Engineer: The target is CcmA, the ATP-binding protein of a heme ABC exporter from Betaproteobacteria: MSDAMLVAQGLSLSRGVRQLFVGFNLSVMPGSATILRGPNGVGKTSLLRVLAGLTVPDEGNIAIGGEVTTALSLMARQTVLYIGHANALKDELTTDENLSTQLALDGQSVRPEVRLDALRSVGLWDRRNVQGRRLSQGQKRRIGLARLWVNIGRQGKRVWLLDEPTNALDQAGASLFMDIIDAHLASGGAAVIATHLPLELSGASVDFNMAVPQ

The starting binder is a nanobody: QVQLVESGGGLVQAGDSLTLSCAASGRDASRLTTGWFRQHPGKEREFVASISRFVDITYYADSVKGRFTISRDDVKNMVYLQMNSLKPEDTAVYYCAATFAPDMEEYDEDGFYWGQGTQVTVSS

Here is the predicted structure of the unmutated complex.
């Protein structure tokens, strides 16, 4: 508890009279992944967006580094890396330009060599100069993997909030994702991952089943 | 937990070659980003070379490019530093280091595992 990187306390969110979750608590610990399970529509995406500061909960709070934080908090933006369900790419930018833009938003000042090696590592070297509109959904998802790759072991962005991160990936891409997560956890990072698929992680992980009570 | 053991250091003459070896053992020790740092007498450790765990991408300090080569044997879980055309300026204690990060030079050393070091002395 005292070493948690992010603490959710009593989070509640409703849509009209339908409660997506009530009194939700979570401690995100260094070196550990929380895997959110549950049927579609149970509130996994909404919960991740609340944890990322993109949606204001009806009740409860989020603390980072022991301080209760808001969606606009600098500490929250410096600590959390969020990858949502949809690929958020600029169609007119190339693969490399999209990655560069995303890393800049992450506050990562890396040499171009490191960025290009990330693209090589995720299998996008041959597509590095292709515009986003021309990429397959799996290739667009691999840009997200390259973004994660660069962030392994760096200061900032130590809590990863990932919504269906292996969608549209083949087996090789899913295996690469798991290796990236394992490296992140081993470096002391943490993750909350919403997924229906089994993840075979070597590091510590805990399944969290989001059942909808009343 | 990862443990690193260096070997292959010694005394050589300028122009000679030497191969350093780093053996990794322990839980989760296979296929780590592994590299070499060196410490000259009275100075801070400096980066020498590394090889990434994700792909066999190698990095070298400018002072050793073209003379030193890092390589990996995944079967033996060994990383080698082939040092050619050695100069007296290469005299240092060489440390093996390992990390789960994809690179070493621009990454935080606080999370690295370190070996005990091996002395390389190059006489003129």
């Amino acid at each position: 508890m005292s070493d948690a990187m992010l603490v959710a306390q009593g989070l509640s969110l409703s849509r009209g009279v339908r409660q997506l979750f009530v009194g939700f608590n979570l401690s995100v610990m260094p070196g550990s992944a929380t895997i959110l399970r549950g049927p579609n529509g149970v509130g996994k995406t909404s919960l991740l967006r609340v944890l990322a500061g993109l949606t204001v909960p009806d009740e409860g709070n989020i603390a980072i580094g022991g301080e209760v934080t808001t969606a606009l908090s600098l500490m929250a933006r410096q600590t959390v890396l969020y990858i949502g369900h949809a690929n958020a790419l600029k169609d007119e930018l190339t693969t490399d330009e999209n990655l560069s833009t995303q890393l800049a938003l992450d506050g990562q000042s890396v040499r171009p060599e490191v960025r290009l090696d990330a693209l090589r590592s995720v299998g996008l070297w041959d597509r590095r100069n292709v515009q986003g509109r021309r990429l397959s959904q799996g290739q667009k998802r691999r840009i997200g993997l390259a973004r994660l790759w660069v962030n392994i072991g760096r200061q900032g962005k130590r809590v990863w909030l990932l919504d269906e991160p292996t969608n549209a990936l083949d087996q090789a891409g899913a295996s690469l994702f798991m290796d990236i997560i394992d490296a992140h956890l081993a470096s002391g990072g943490a993750a909350v991952i919403a997924t229906h698929l089994p993840l075979e992680l070597s590091g510590a992980s805990v399944d969290f089943n989001m059942a909808v009570p009343q | 937990q990862v443990q690193l053991v260096e070997s292959g250091g010694g005394l050589v003459q300028a122009g000679d070659s030497l191969t350093l070896s780093c053996a990794a053992s322990g839980r989760d020790a296979s296929r780590l980003t592994t590299g070499w740092f060196r410490q000259h007498p009275g100075k801070e450790r400096e980066f020498v070379a590394s090889i990434s765990r994700f792909v066999d991408i190698t990095y070298y300090a400018d002072s050793v490019k073209g003379r030193f080569t890092i390589s990996r044997d995944d079967v033996k879980n060994m990383v080698y530093l082939q040092m050619n055309s050695l100069k007296p300026e290469d005299t240092a204690v060489y440390y093996c280091a390992a990390t789960f990060a994809p690179d070493m030079e621009e990454y935080d050393e606080d999370g690295f595992y370190w070996g005990q070091g091996t002395q390389v002395t190059v006489s003129s």

How does it sit?

Analyst: The structures and outcomes here are a model's predictions, plausible but untested by experiment. Numbering is sequential along each chain, not by antibody convention, and every residue we name above 107 is the target's.

In the binder's CDR2 loop, Phe54 rests against target Trp149, Ile152, Asp179 and Ile180. Arg53 forms a salt bridge with Asp179, Val55 touches Ser121, and Ile57 and Tyr59 meet Asp117. In CDR3, Phe100 covers Ala183 and Ala186, Pro102 meets Trp149 and Ile152, Glu106 pairs with Arg111, and Tyr107 hydrogen-bonds to the Val150 backbone.

Engineer: What does V55L+E105R do?

Analyst: It is predicted to boost binding, and becomes the parent sequence. The longer Leu55 keeps target Ser121 and reaches Arg120, while Phe100 gains Ser187. In CDR3, Glu105 only grazed Arg111, and Arg105 puts a like charge nearby. Better packing may outweigh that repulsion, though neither swap appears alone.

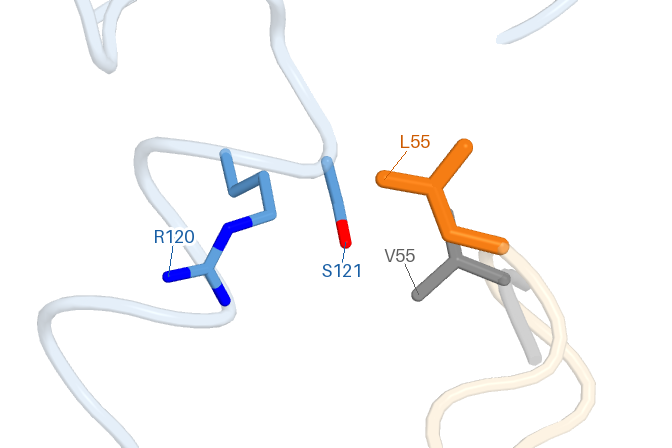
V55L beside Arg120 and Ser121, with the old side chain gray, the new one orange and target residues blue. Each close-up shows one of several predicted models, with close polar atoms joined by dashes; the text counts only contacts that most of the models share.

Engineer: And L55H+P102I?

Analyst: Predicted binding is about unchanged, so the parent sequence stays. His55 loses target Arg120, Ile102 loses Ile152, and the Arg53 salt bridge and Tyr107's bond to Val150 disappear. New packing by binder Ile57 and Tyr59 may compensate.

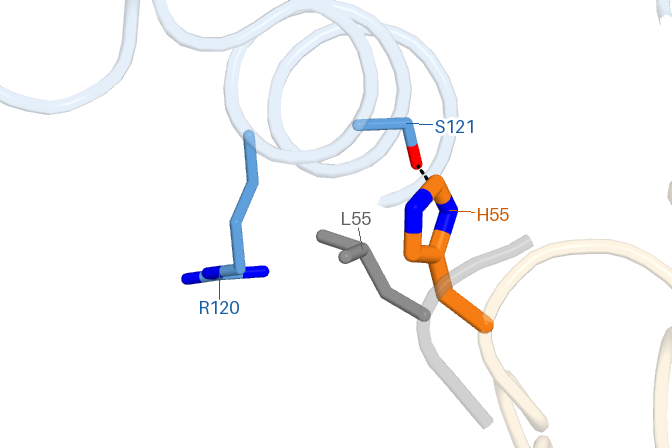
L55H with target Arg120 and Ser121.

Engineer: What about L55F+Y107F?

Analyst: This candidate is predicted to diminish binding sharply, and has no reliable pose. Phe107 lacks the hydroxyl of Tyr107, which hydrogen-bonded to target Val150 and Arg154, and Phe55 adds bulk where leucine met Arg120. Either could be responsible.

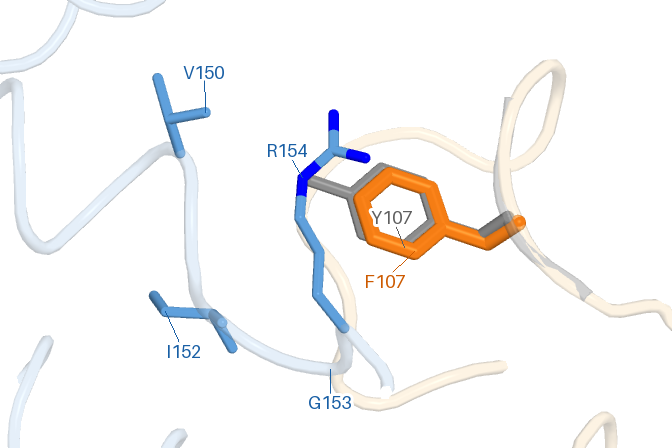
Y107F with target Val150, Ile152, Gly153 and Arg154.

Engineer: How does F54Y+Y107A fare?

Analyst: The pair is expected to diminish binding. Tyr54 keeps target Trp149 but trades Ile152, Leu176 and Ile180 for Ser121, perhaps because its hydroxyl suits that greasy patch poorly. Little Ala107 retains none of tyrosine's contacts.

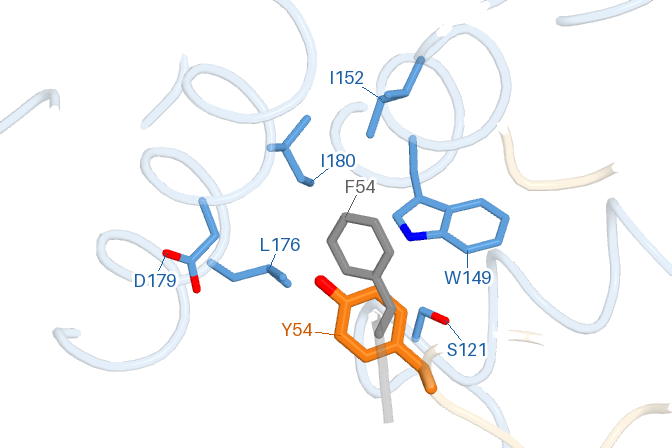
F54Y with target Ser121, Trp149, Ile152, Leu176 and Ile180.

Engineer: And F100Y+P102A?

Analyst: Predicted binding is diminished. Tyr100 keeps target Ala186 and Ser187 but loses Ala183, Ala102 loses Ile152, and the Arg53 salt bridge breaks. Proline's ring may both pack and brace the loop, but this candidate cannot separate the swaps.

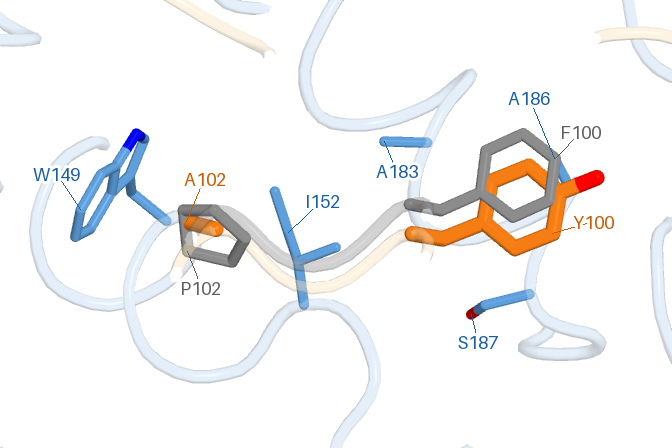
F100Y+P102A with target Trp149, Ile152, Ala183, Ala186 and Ser187.

Engineer: What comes of F54Y+P102A?

Analyst: It too is predicted to diminish binding. Both positions lose target Ile152 and keep only Trp149, with Tyr54 also leaving Leu176 and Ile180. Thinner coverage of the hydrophobic patch is a likely cause.

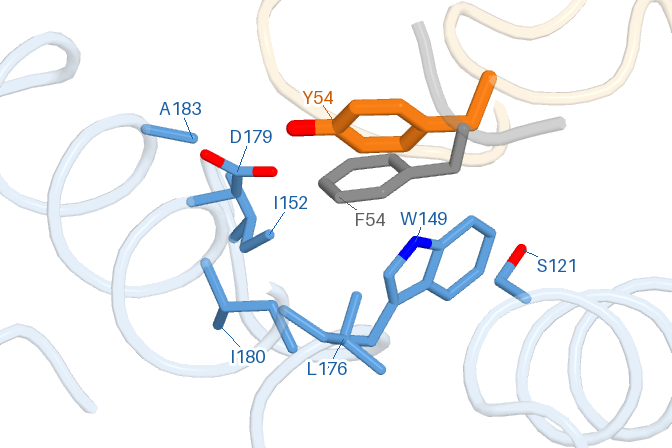
F54Y with target Trp149, Ile152, Leu176 and Ile180.

Engineer: How about D28I+F100I?

Analyst: Binding is predicted to diminish greatly, with no trustworthy placement. Asp28 in CDR1 had no stable contact, whereas Phe100 lay across target Ala183, Ala186 and Ser187. Branched isoleucine may replace a flat ring poorly, though D28I could also matter.

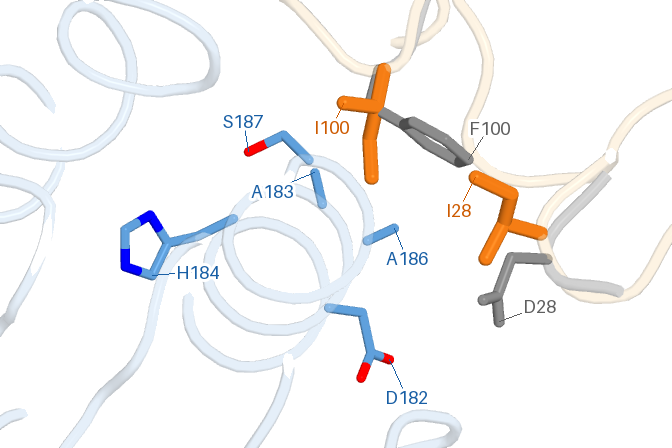
D28I+F100I laid onto the earlier design's pose, with target Ala183, Ala186 and Ser187.

Engineer: And F54H+E106M?

Analyst: Together they are predicted to diminish binding severely. No dependable pose emerges, but the chemistry suggests two losses: histidine is more polar than the phenylalanine that met target Trp149 and Ile152, and neutral methionine cannot replace glutamate's salt bridge to Arg111.

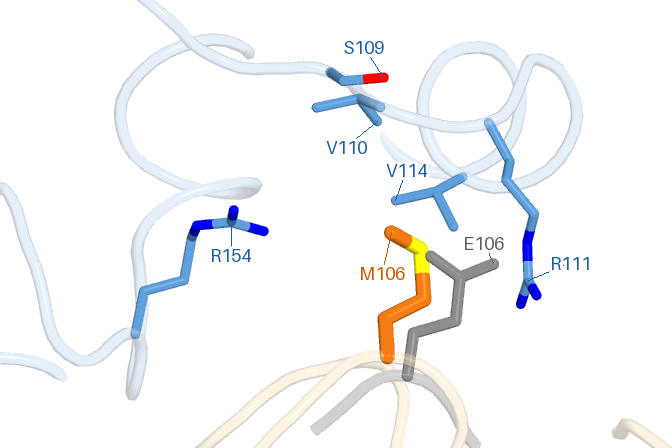
E106M with target Arg111, Val114 and Arg154.

Engineer: What does R53G+I57N do?

Analyst: It strongly diminishes predicted binding and leaves the pose uncertain. Glycine removes the charge that paired with target Asp179, and polar asparagine replaces the isoleucine that leaned on Asp117. Either might unsettle CDR2.

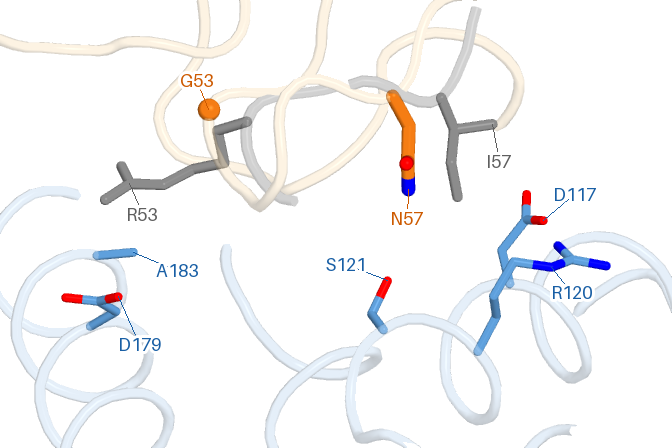
R53G+I57N with target Asp117 and Asp179.

Engineer: And D103E+Y107R?

Analyst: Expected binding stays about level, and neither swap is kept. In CDR3, Asp103 only brushed target Val114, while the longer Glu103 forms salt bridges with Arg111 and Arg154. Arg107 loses tyrosine's contacts, the pose shifts, and Arg53 leaves Asp179. Gains and losses may cancel.

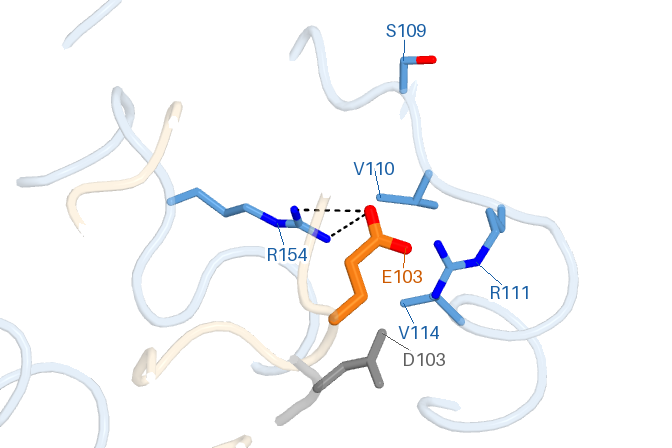
D103E with target Arg111, Val114 and Arg154.

Engineer: How does A101S+Y107L fare?

Analyst: This candidate is predicted to diminish binding. In CDR3, Ala101 scarcely reached target Ile152, whereas Ser101 hydrogen-bonds to its backbone and touches Gly153. That apparently cannot make up for Leu107 losing tyrosine's bonds to Val150 and Arg154.

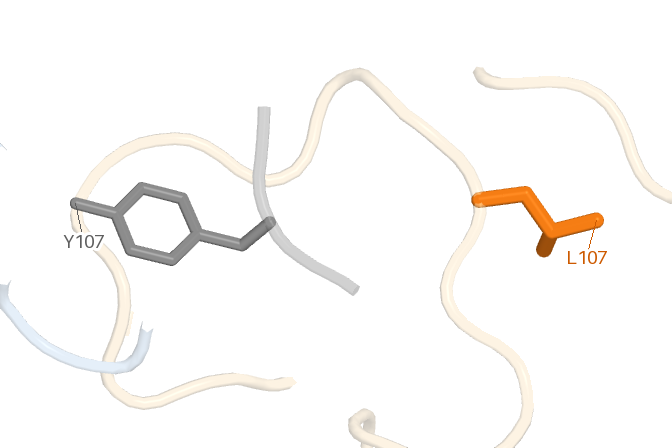
Y107L with the old binder laid onto the new pose and no target residue close enough to draw.

Engineer: What about F54W+F100S?

Analyst: Diminished binding is the prediction. Trp54 hydrogen-bonds to target Asp179 but gives up Leu176 and Ile180. Ser100 bonds to the Ala183 backbone but leaves Ala186 and Ser187. The new hydrogen bonds seem not to repay the lost packing.

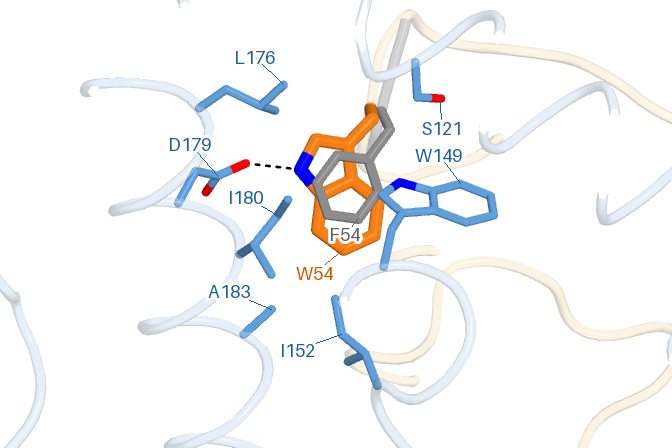
F54W with target Trp149, Ile152, Leu176, Asp179 and Ile180.

Engineer: And D28N+F100Y?

Analyst: The pair is predicted to boost binding, and both swaps join the parent sequence. The contacts explain little: position 28 stays disengaged, and Tyr100 loses target Ala183 while Arg53 picks it up. Since F100Y also appeared with P102A, that earlier setback may reflect the lost proline, or this gain may come from Asn28.

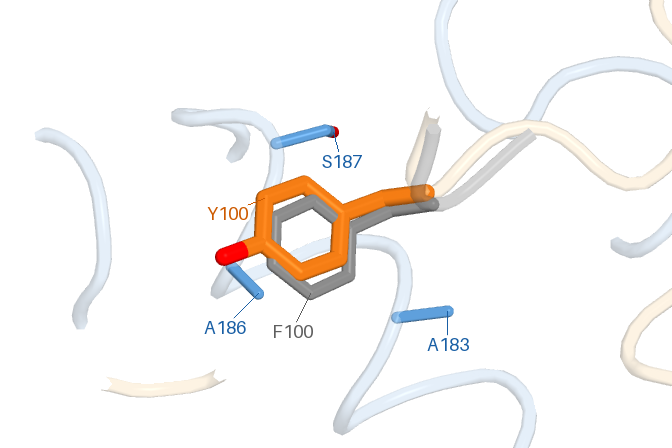
F100Y with target Ala183, Ala186 and Ser187.

Engineer: What comes of R53G+E106D?

Analyst: Computed binding diminishes steeply. Gly53 loses target Asp179 and Ala183. The shorter Asp106 keeps the Arg111 salt bridge but no longer nestles against Arg111 and Val114. The pose shifts and Phe54 leaves Ile152, Leu176 and Ile180, suggesting that one or both original residues help seat it.

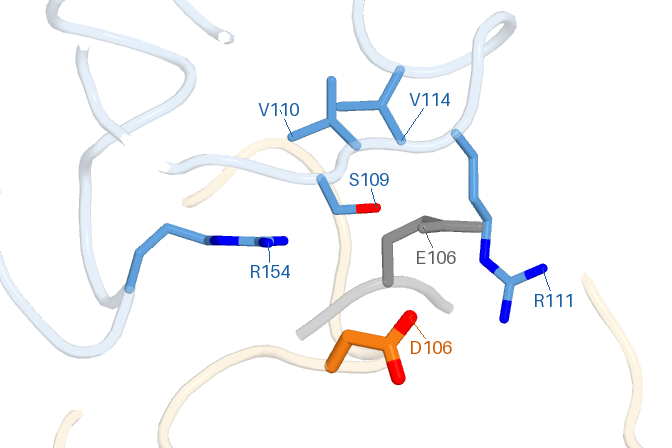
E106D with target Arg111 and Val114.

Engineer: How about Y100W+R105K?

Analyst: These swaps are predicted to diminish binding greatly. Trp100 keeps tyrosine's contacts and adds target Ala183. In the current parent sequence, Arg105 forms a salt bridge with Glu113; Lys105 loses it yet remains near positive Arg111. That imbalance or tryptophan's bulk may be the cause.

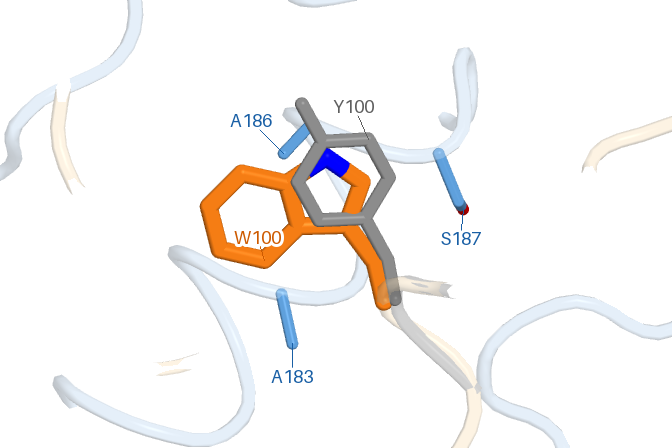
Y100W with target Ala183, Ala186 and Ser187.

Engineer: And E106R+Y107H?

Analyst: Expect sharply diminished binding, with no convincing pose. Arg106 puts a positive charge where glutamate paired with target Arg111, probably causing repulsion. His107 may be too short to reproduce tyrosine's bonds to Val150 and Arg154.

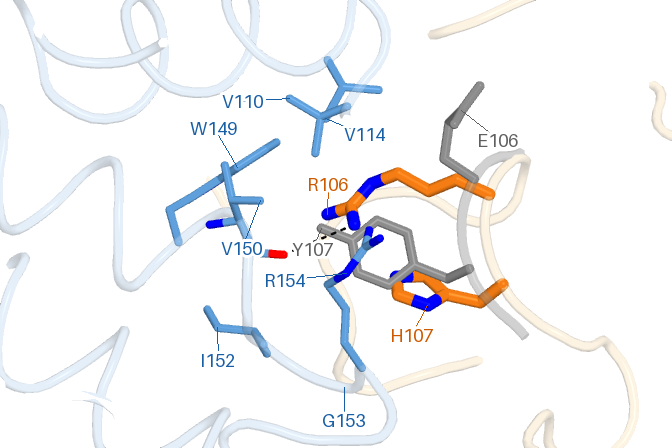
E106R+Y107H with target Val114, Val150 and Arg154.

Engineer: What does I57G+Y59S do?

Analyst: It is predicted to diminish binding. Ile57 rested on target Asp117 and Tyr59 hydrogen-bonded to it, and both replacements appear too small to reach. Arg105 also loses its salt bridge to Glu113.

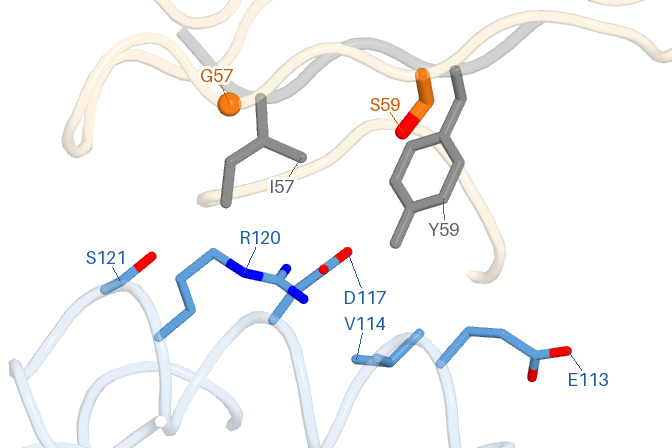
I57G+Y59S with target Glu113 and Asp117.

Engineer: Which design comes out best?

Analyst: The one carrying D28N+V55L+F100Y+E105R. It is predicted to boost binding greatly over the start, with moderate confidence in the modelled interface.

Its sequence is: QVQLVESGGGLVQAGDSLTLSCAASGRNASRLTTGWFRQHPGKEREFVASISRFLDITYYADSVKGRFTISRDDVKNMVYLQMNSLKPEDTAVYYCAATYAPDMREYDEDGFYWGQGTQVTVSS

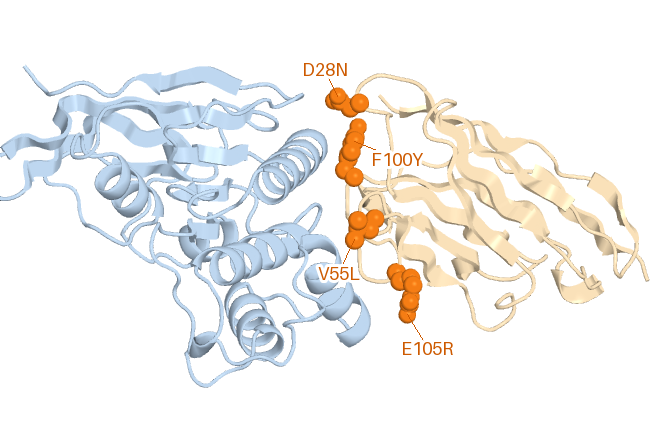
The whole final complex, target pale blue and binder pale orange, with side chains that differ from the start as orange spheres.

Engineer: So what does this target want from a binder?

Analyst: The predictions favor a hydrophobic center ringed by polar contacts, though paired swaps leave individual contributions uncertain. At the center, binder Phe54 and Pro102 cover target Trp149 and Ile152, with Phe54 extending to Leu176 and Ile180. Leu55 reaches Arg120, and tyrosine or phenylalanine at binder position 100 lies against Ala186 and Ser187.

Around them, the favored designs pair binder Arg53 with Asp179, Arg105 with Glu113, and Glu106 with Arg111. They keep Ile57 and Tyr59 against Asp117, and Tyr107 bonded to Val150 and Arg154. Replacing that tyrosine breaks even only in D103E+Y107R.

The predictions argue against more polar or larger rings at binder position 54, alanine at 102, isoleucine, serine or tryptophan at 100, and stripping the side chains at 53, 57 and 59. They also disfavor shortening, neutralizing or reversing Glu106, and trading established packing for a new hydrogen bond.